This target is a DUF4406 domain-containing protein from the bacterium Porphyromonas levii, and the sequence below may be one domain of it. "DUF" marks a domain of unknown function. The binder is a nanobody, a single antibody domain that reaches its target mainly through three loops, CDR1, CDR2 and CDR3.

Target sequence: MKQRIYISGPISGIPFDEAKIRFELAELKLRTAYPNAKMVNPTKHPLPKGMRWEWYMLIDLFLLSFCTHIYQLEGWENSDGAVIEERWSQHMKIKKVLLEPEKSLEKK

Starting nanobody: QVQLVESGGGLVQAGGSLRLSCAASRRTDSIFGMAWFRQAPGKEREFVAKIGRYALKGTYGDSVKGRFTISRDKGKNTVYLQMDSLKPEDTAVYYCAARTNGFRYYYESDYDYWGQGTQVTVSS

A model of the two together, with the target as the first chain:
């Protein structure tokens, strides 16, 4: 069965363009590690802008329910939506993707 | 409709600690998030910390990360800011803010209600 990876992380509370970039970078990293997996990126929905948070959340949970894996961006613990997605994934037995940390050898 | 009352400000020596409190005037499920901002004389208002309704951790501005901790008192719509390792640069009026309009996805996060502020002064 083909893996389907849901990308979870902060969207509300930051500029949407910034969130979109963060999710797209995560998608690229996941495609490198899992070239045959299907990616579900909630920032790429063909949904109207300005919908209530609850409607985005309902749709996101529905999409997450069909995923085999969840990948949690840095900062997910600070995000109301991502925390709800984490708890839903536990109930649905959706497995976490654990990527090796991007080790920076930059001394900063 | 919502009034925010800050308390706990004062004068403290560098390296010391203060705990600010912000209480909402009424308990309401419409409060989705609370935050602290600060403004030093002659400077623009700066984000300090925020915490959402469901979030596990607070979010912090870079200048206070690791030294300040935001938390909520379950059931009272009260938020606290524990400020440790205070520096003279932390001297400012600290404002509590609340968001009641749910969430503004795809544009911005706006705070609808603001407290009057509490002075924090850190002497060297």
């Amino acid at each position: 069965m083909k893996q389907r990876i849901y990308i979870s992380g902060p969207i509300s509370g930051i500029p949407f363009d910034e969130a979109k970039i963060r999710f797209e970078l995560a998608e690229l990293k996941l495609r490198t590690a899992y070239p045959n997996a299907k990616m579900v990126n909630p920032t790429k929905h063909p949904l109207p802008k300005g919908m209530r948070w609850e409607w985005y959340m309902l749709i996101d949970l529905f999409l997450l329910s069909f995923c085999t894996h969840i990948y949690q961006l840095e900062g997910w613990e600070n995000s109301d939506g991502a925390v709800i997605e984490e708890r839903w994934s536990q109930h649905m037995k959706i497995k976490k993707v654990l990527l090796e940390p991007e080790k920076s050898l930059e001394k900063k | 409709q919502v009034q925010l009352v800050e308390s706990g400000g004062g004068l403290v020596q560098a390296g010391g600690s203060l705990r600010l409190s912000c209480a909402a005037s009424r308990r309401t499920d419409s409060i989705f998030g609370m935050a602290w901002f600060r403004q030093a004389p002659g400077k623009e208002r700066e984000f300090v910390a925020k915490i959402g309704r469901y979030a596990l951790k607070g979010t912090y501005g870079d200048s206070v990360k690791g030294r300040f901790t935001i938390s909520r008192d379950k059931g009272k719509n009260t938020v606290y800011l524990q400020m440790d390792s205070l520096k003279p640069e932390d001297t400012a009026v600290y404002y509590c803010a609340a968001r009641t309009n749910g969430f503004r996805y795809y544009y911005e996060s706006d705070y609808d209600y603001w407290g009057q502020g509490t002075q924090v002064t850190v002497s060297s």

Numbering is sequential along each chain, so the nanobody numbers do not follow an antibody scheme.

The site on the target combines helices and loops. One helical stretch offers Trp53, Glu54 and Tyr56; others offer Trp76, Glu77, Asn78 and Asp80, then Val83, Ile84, Glu86 and Arg87. Loop residues Ser12, Gly13, Pro15, Met51 and Arg52 complete it. It is a surface of exposed aromatic rings among charged groups, many of them acidic.

In the starting design, CDR2 covers the Trp76 to Arg87 side. Binder Leu56 packs against target Trp76, Glu77 and Val83, Lys57 forms a salt bridge with Glu77, and the backbone of Arg53, Tyr54 and Ala55 hydrogen-bonds to Asp80. CDR3 lies nearer Trp53 and Tyr56.

Every structure here, and every verdict on binding, comes from computation; nothing was measured in a laboratory. Each step is compared with the parent, the best design so far.

## Step 1: Phe103Trp

The substitution is Phe103Trp in CDR3, and it ranks better than the starting design, so Trp103 joins the parent. Phe103 makes only light contact with target Ser12 and Trp53. The tryptophan packs against Trp53 and Tyr56, and its side chain hydrogen-bonds to the backbone of Met51. A likely reason is that tryptophan brings both a larger aromatic surface and a polar group. The whole pose also shifts: Phe32 now packs on Glu54, the backbone of Gly102 bonds to Ser12, and Tyr105 trades Tyr56 for Gly13.

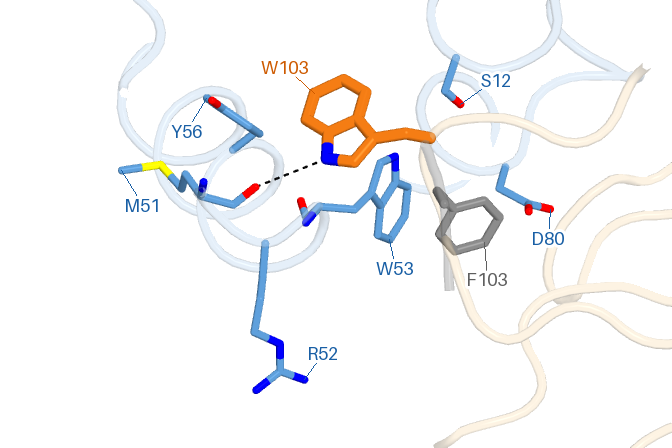
Phe103Trp, with the old side chain in gray, the new one in orange, and target residues Ser12, Met51, Arg52, Trp53, Tyr56 and Asp80 in blue. Here and below, any dashes link polar atoms that lie close in one sampled model; only those that persist from model to model count as bonds in the text.

## Step 2: Gly58Arg, Tyr105Ile and Tyr106Asn

Gly58Arg in CDR2 is combined with Tyr105Ile and Tyr106Asn in CDR3. The trio ranks far worse, and the parent stays. In the parent, the backbone of Gly58 hydrogen-bonds to target Asn78, Tyr105 packs on Gly13 and Tyr106 on Ile14. With the substitutions, the model no longer settles on a way of docking. Losing two aromatic rings and adding bulk at a glycine could each contribute, but the step cannot separate them.

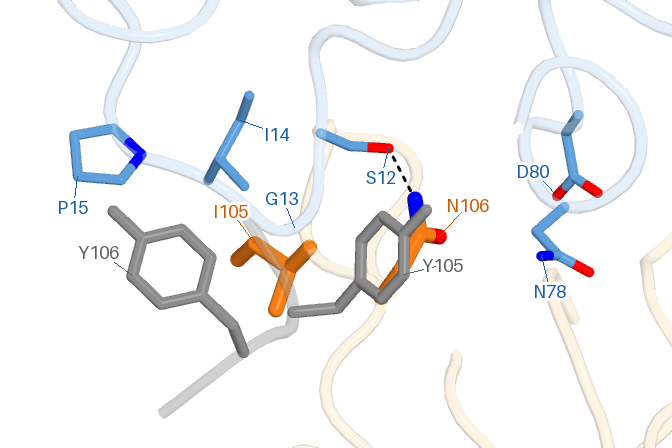
Tyr105Ile and Tyr106Asn, shown with target residues Ser12, Gly13, Ile14, Pro15, Asn78 and Asp80.

## Step 3: Leu56Tyr, Gly102Pro and Tyr105Phe

Leu56Tyr in CDR2 joins Gly102Pro and Tyr105Phe in CDR3. Together they outperform the parent in silico, and all three are carried forward. Leu56 already packs on target Trp76, Glu77 and Val83; Tyr56 keeps that packing and adds hydrogen bonds to Glu86 and Arg87. Pro102 gives up a backbone bond to Ser12 but packs on Trp53, while Phe105 touches Ser12 as well as Gly13. The tyrosine plausibly helps by pairing a ring with a polar hydroxyl, though the gain belongs to the set.

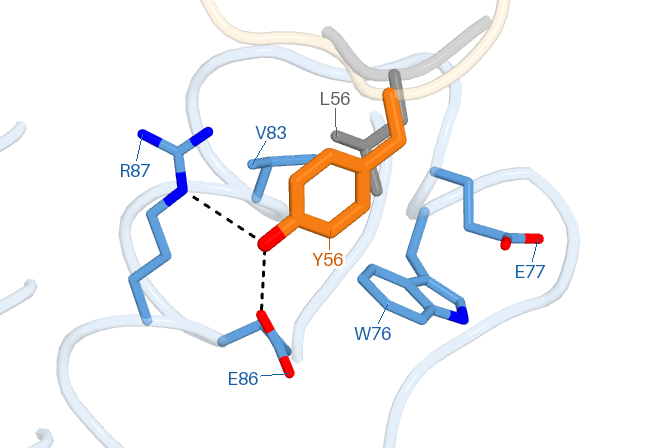
Leu56Tyr, shown with target residues Trp76, Glu77, Val83, Glu86 and Arg87.

## Step 4: Phe32Asp, Lys57Arg and Trp103Arg

This step changes all three regions: Phe32Asp in CDR1, Lys57Arg in CDR2 and Trp103Arg in CDR3. The result falls far behind the parent, which is kept. Phe32 packs on target Trp53, whereas Asp32 sits near Asp80, a negative charge beside another. Arg57 loses the salt bridge to Glu77 and the backbone bond to Asn78. Arg103 keeps just a light touch on Ser12 and Trp53, where the tryptophan had packed firmly. Neighboring Arg104 does gain a salt bridge with target Asp60, but Phe105 loses its packing. The likely problem is charge replacing aromatic surface, with the blame shared among the three.

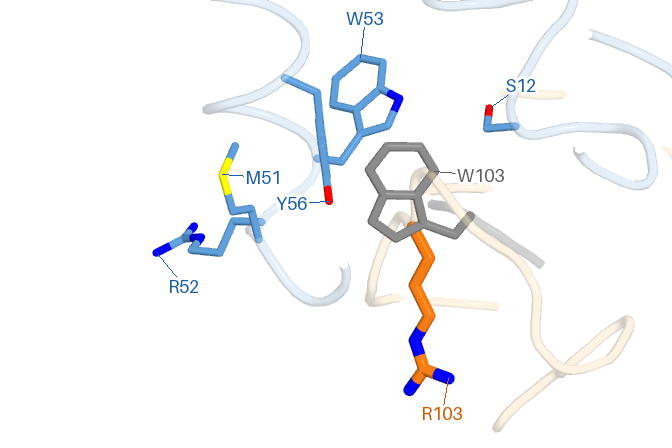
Trp103Arg, shown with target residues Ser12, Met51, Arg52, Trp53 and Tyr56.

## Step 5: Gly52Tyr, Thr59His and Trp103Thr

Gly52Tyr and Thr59His in CDR2 come with Trp103Thr in CDR3. Predicted affinity falls steeply, and the parent stands. Gly52 and Thr59 only graze target Asp80 and Asn78, but Trp103 packs on Ser12, Trp53 and Tyr56. The altered binder has no dependable predicted placement. Threonine is far too small to replace the tryptophan's aromatic surface, which may be part of the reason; the two CDR2 changes could matter too.

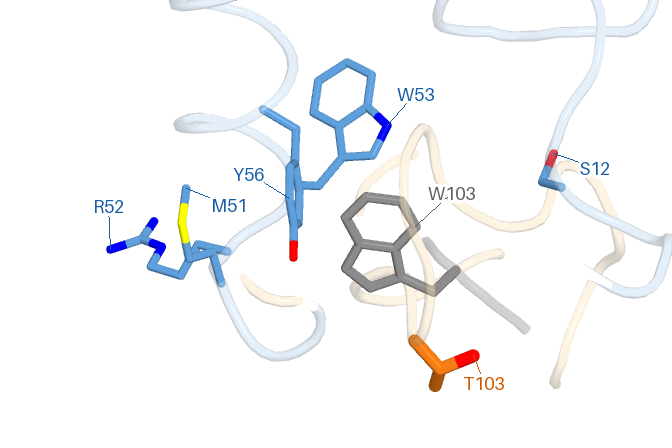
Trp103Thr, shown with target residues Ser12, Met51, Arg52, Trp53 and Tyr56.

## Step 6: Tyr106Arg

Tyr106Arg in CDR3 is tried alone. It ranks lower than the parent and is not kept. Tyr106 packs on target Gly13; Arg106 merely brushes it. Two backbone hydrogen bonds also disappear elsewhere, from Lys57 to Asn78 and between Trp103 and Gly13. In this setting, the arginine seems to give up the ring's packing without finding a partner of its own.

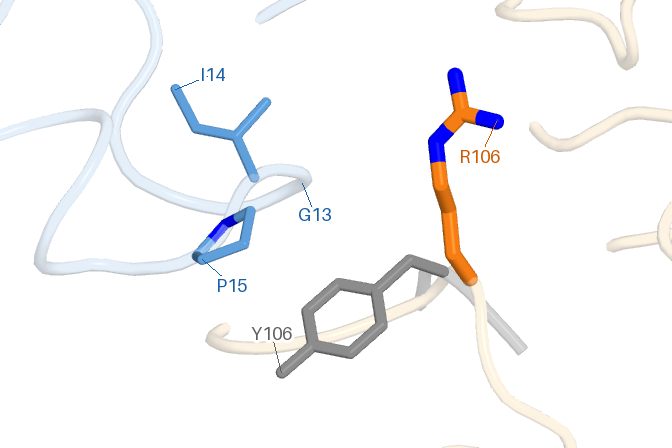
Tyr106Arg, shown with target residues Gly13, Ile14 and Pro15.

## Step 7: Phe32Lys, Arg53Phe and Gly58Phe

Phe32Lys in CDR1 is paired with two CDR2 substitutions, Arg53Phe and Gly58Phe. The combination comes out far behind in the prediction, leaving the parent unchanged. Before the step, Phe32 packs on target Trp53, and the backbones of Arg53 and Gly58 bond to Asp80 and Asn78. Afterward the docking is too uncertain to read contacts from. Bulk at Gly58 may crowd the loop, but no single change can be singled out.

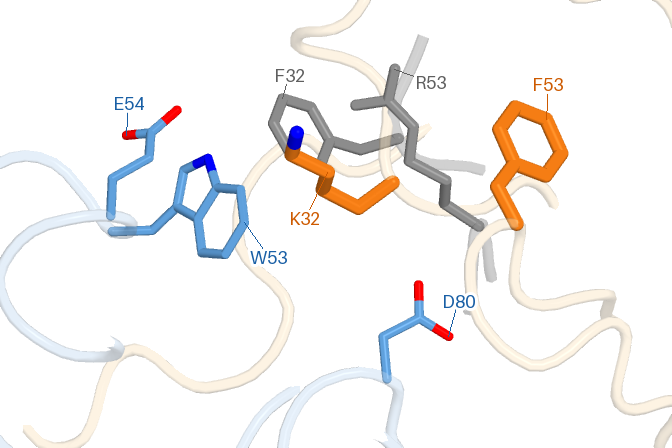
Phe32Lys and Arg53Phe, shown with target residues Trp53, Glu54 and Asp80.

## Step 8: Phe32Ile, Arg53Ile and Pro102Tyr

The set is Phe32Ile in CDR1, Arg53Ile in CDR2 and Pro102Tyr in CDR3. It ranks far worse, so the parent carries on. Ile32 loses the packing on target Trp53 and only grazes Asp80. Ile53 keeps the bond to Asp80, which its backbone makes, and Tyr102 still packs on Trp53. The pose moves, however, and Trp103 loses its contacts with Ser12 and Gly13, while Lys50 gains a side-chain bond to the backbone of Gly13. Less aromatic contact from position 32 may contribute, but the contacts do not fully explain so large a drop.

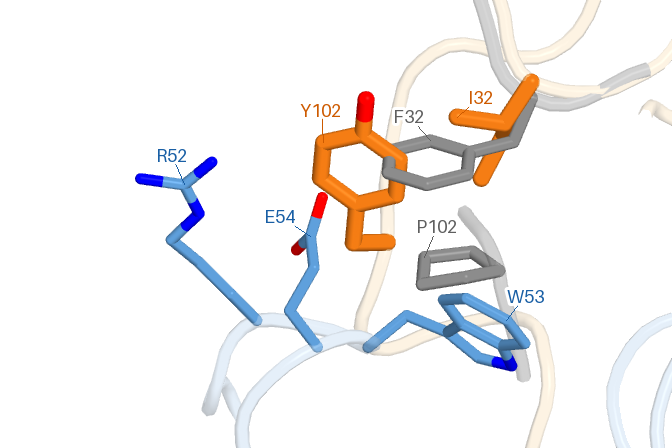
Pro102Tyr and Phe32Ile, with the old binder laid onto the new pose and target residues Arg52, Trp53 and Glu54 drawn.

## Step 9: Tyr56Trp

Tyr56Trp in CDR2 is a single substitution, and it underperforms badly in silico. The parent keeps Tyr56, which packs on target Trp76, Glu77 and Val83 and hydrogen-bonds to Glu86 and Arg87. With tryptophan, the predicted placement becomes unreliable. Tryptophan is aromatic too, but it is larger and lacks tyrosine's hydroxyl, so size and lost polarity are both plausible causes.

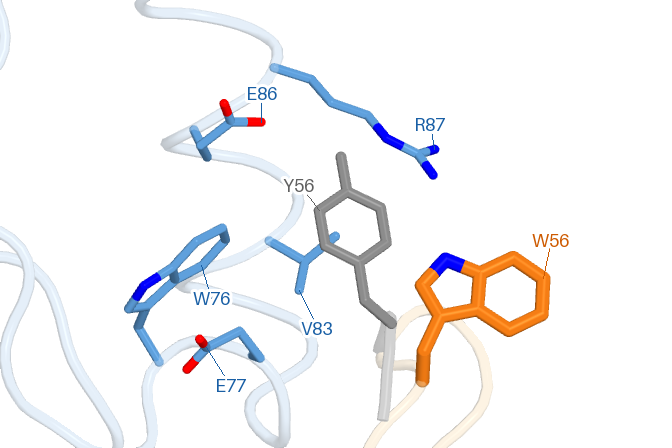
Tyr56Trp, shown with target residues Trp76, Glu77, Val83, Glu86 and Arg87.

## Step 10: Phe32Lys, Arg99Tyr and Tyr106Arg

Phe32Lys in CDR1 is combined with Arg99Tyr and Tyr106Arg in CDR3. This set ranks higher than the parent and replaces it. Lys32 exchanges packing on target Trp53 for a salt bridge with Glu54, an attraction between opposite charges that suits this acidic spot. Arg99 had only grazed Asp80, and Tyr99 has no lasting contact. Arg106 now packs on Pro15, and Trp103 regains its side-chain bond to the backbone of Met51. Tyr106Arg ranked lower by itself in step 6, so its effect appears to depend on its surroundings; the improvement belongs to the combination.

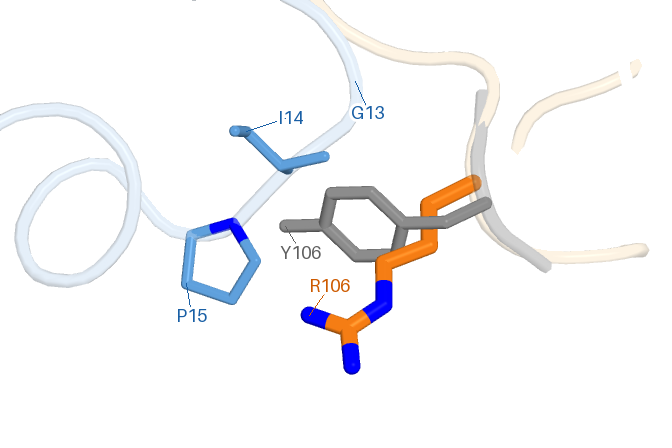
Tyr106Arg, shown with target residues Gly13, Ile14 and Pro15.

## Step 11: Tyr56Phe

Tyr56Phe removes just the hydroxyl from the CDR2 tyrosine. It ranks worse, and Tyr56 remains. Phe56 still packs on target Trp76, Glu77 and Val83 and keeps its backbone pairing with Glu77. What goes missing is the hydrogen bonding to Glu86 and Arg87. Because so little else changes, this is good evidence within the model that the hydroxyl contributes, not only the ring.

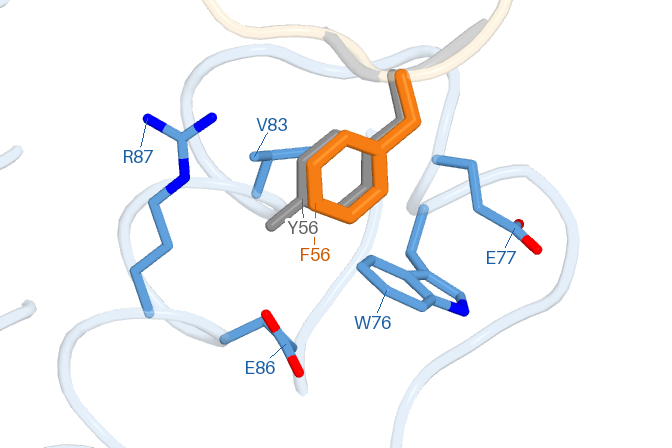
Tyr56Phe, shown with target residues Trp76, Glu77, Val83, Glu86 and Arg87.

## Step 12: Lys32Arg, Tyr56Trp and Phe105Tyr

Lys32Arg in CDR1, Tyr56Trp in CDR2 and Phe105Tyr in CDR3 are made together. Predicted affinity falls far below the parent's, and none is adopted. Arg32 keeps the salt bridge with target Glu54 and adds packing on Trp53. Tyr105 gains a side-chain bond to the backbone of Ser12. Trp56 packs widely, now reaching Glu86, but loses the hydrogen bonds to Glu86 and Arg87. That loss may matter, yet the contacts do not account for the size of the fall.

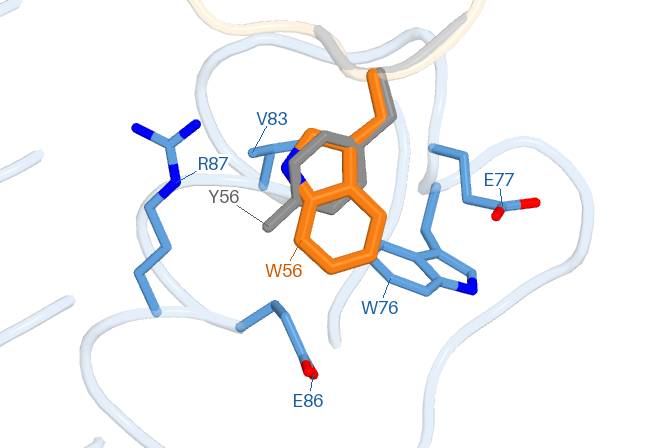
Tyr56Trp, shown with target residues Trp76, Glu77, Val83, Glu86 and Arg87.

## Step 13: Tyr56Leu, Trp103Tyr and Arg106Tyr

Tyr56Leu in CDR2 is joined by Trp103Tyr and Arg106Tyr in CDR3. The trio ranks far below the parent, which stays in place. Leu56 keeps the packing on target Trp76, Glu77 and Val83 but cannot make the polar contacts with Glu86 and Arg87. Tyr103 loses its packing on Tyr56 and the bond to the backbone of Met51, though it pairs through its backbone with Gly13. Tyr106 leaves Pro15 without finding a steady partner. Lost side-chain hydrogen bonds are a reasonable explanation, shared across positions.

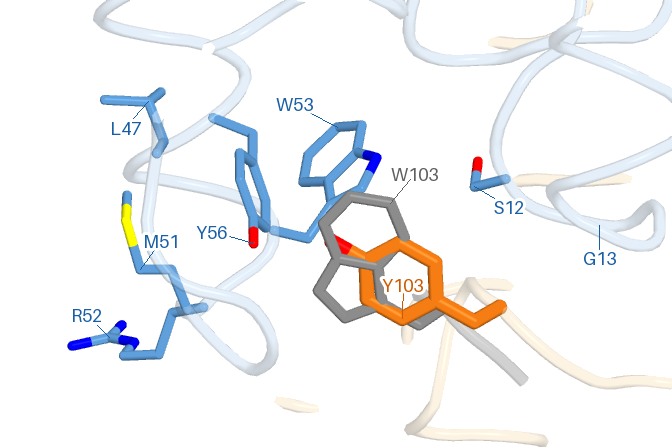
Trp103Tyr, shown with target residues Ser12, Gly13, Leu47, Met51, Arg52, Trp53 and Tyr56.

## Step 14: Arg53Lys, Tyr56Leu and Trp103Tyr

Arg53Lys and Tyr56Leu in CDR2 accompany Trp103Tyr in CDR3. Again the prediction puts the variant far behind, and the parent holds. Lys53 preserves the backbone bond to target Asp80. Leu56 once more lacks the bonds to Glu86 and Arg87. Tyr103 packs on Ser12, Trp53 and Tyr56 this time, but does not bond to Met51, and Arg106 loses Pro15. The missing polar contacts at 56 and 103 are the likeliest contributors.

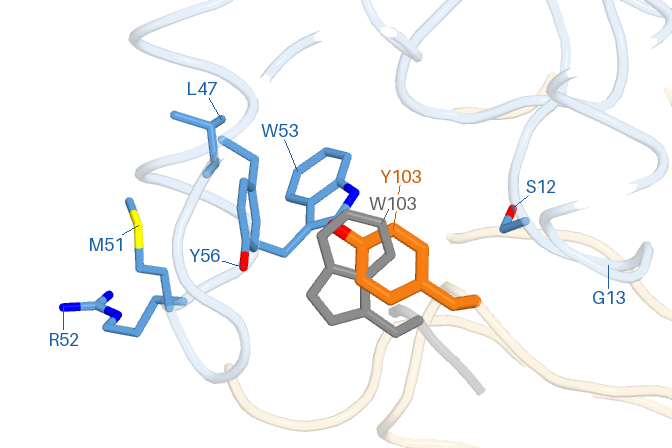
Trp103Tyr, shown with target residues Ser12, Gly13, Leu47, Met51, Arg52, Trp53 and Tyr56.

## Step 15: Tyr56Arg

Tyr56Arg in CDR2 stands alone, and it ranks lower than the parent, so Tyr56 is retained. Arg56 forms a salt bridge with target Glu86 and still packs on Trp76 and Val83. It also loses packing on Glu77 and places its positive charge near Arg87. The attraction to one neighbor probably comes with repulsion from the other, whereas tyrosine can hydrogen-bond with both.

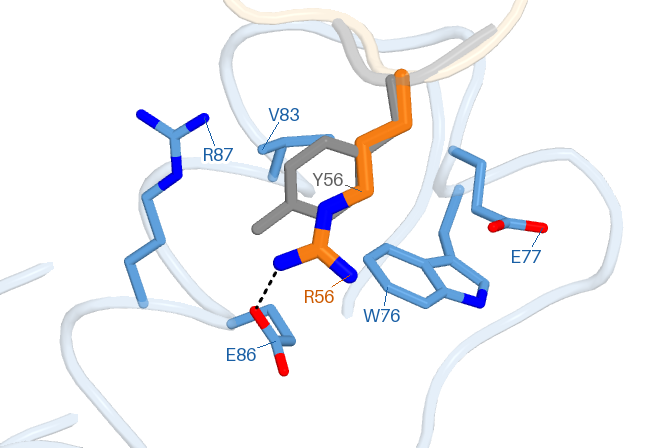
Tyr56Arg, shown with target residues Trp76, Glu77, Val83, Glu86 and Arg87.

## Step 16: Tyr54Lys

Tyr54Lys, also in CDR2, ranks far worse than the parent and is set aside. Tyr54 packs on target Asp80 and Ile84, while its backbone hydrogen-bonds to Asp80. With lysine, no trustworthy docking emerges. Lysine's charge could in principle suit Asp80, but it lacks the aromatic surface that covers Ile84, which may be why the exchange fails in the model.

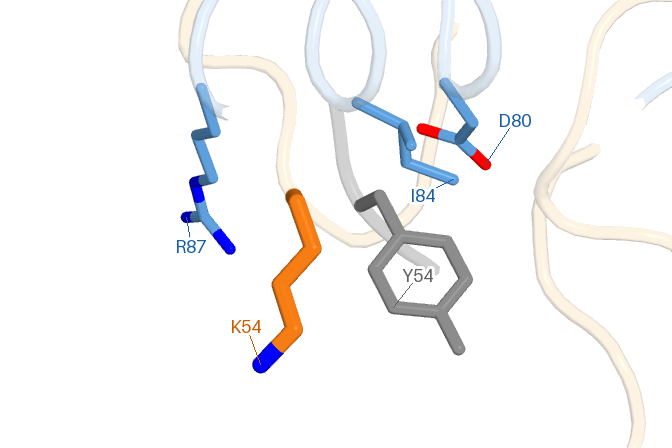
Tyr54Lys, shown with target residues Asp80, Ile84 and Arg87.

## The final design

The overall best is the parent that emerged from step 10. It ranks far better than the starting design, and its interface is predicted with confidence.

Final nanobody: QVQLVESGGGLVQAGGSLRLSCAASRRTDSIKGMAWFRQAPGKEREFVAKIGRYAYKGTYGDSVKGRFTISRDKGKNTVYLQMDSLKPEDTAVYYCAAYTNPWRFRYESDYDYWGQGTQVTVSS

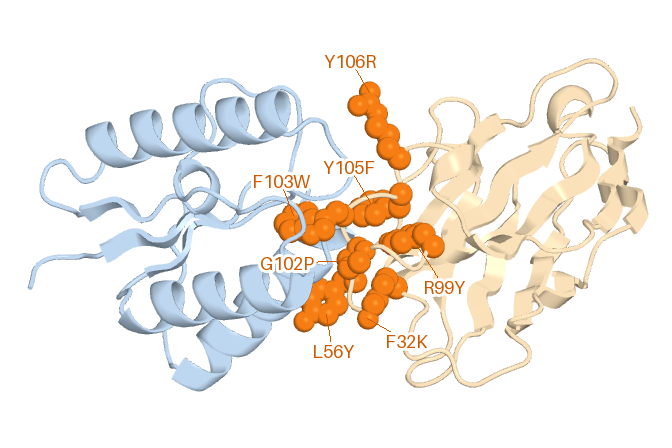
The whole final complex, with the target in pale blue, the binder in pale orange, and the side chains that differ from the start as orange spheres.

## What this target wants from a binder

The predictions favor a binder that combines aromatic surface with well-placed polar groups. Position 56 teaches most clearly. It needs a side chain that packs on target Trp76, Glu77 and Val83 while hydrogen-bonding to Glu86 and Arg87. Tyrosine does both; phenylalanine, arginine and tryptophan each rank lower when tried alone, and leucine appears only in combinations that fall far behind.

At position 103, tryptophan is favored for its packing on Trp53 and Tyr56 and its reach to the backbone of Met51. Its gain over phenylalanine is isolated. Arginine, threonine and tyrosine all fare poorly there, but always alongside other changes. At position 54, the predictions favor keeping the aromatic tyrosine over lysine.

Position 32 can use a positive charge to meet Glu54, though Lys32 succeeds in one combination and not in another. Aspartate there, near Asp80, looks unwise. Lys57 is worth keeping for its salt bridge with Glu77, although its replacement was never tested alone. Arg106 depends on context, and Pro102 and Phe105 have support only as part of a set.

The backbone bonds from positions 53, 54 and 55 to Asp80 call for preserving the shape of CDR2. Bulky replacements at Gly58 are best treated with caution, since both sets containing one lose a reliable pose. Above all, the predictions advise against trading the central aromatic side chains for charge alone, and against judging a substitution by packing without asking which hydrogen bonds it gives up.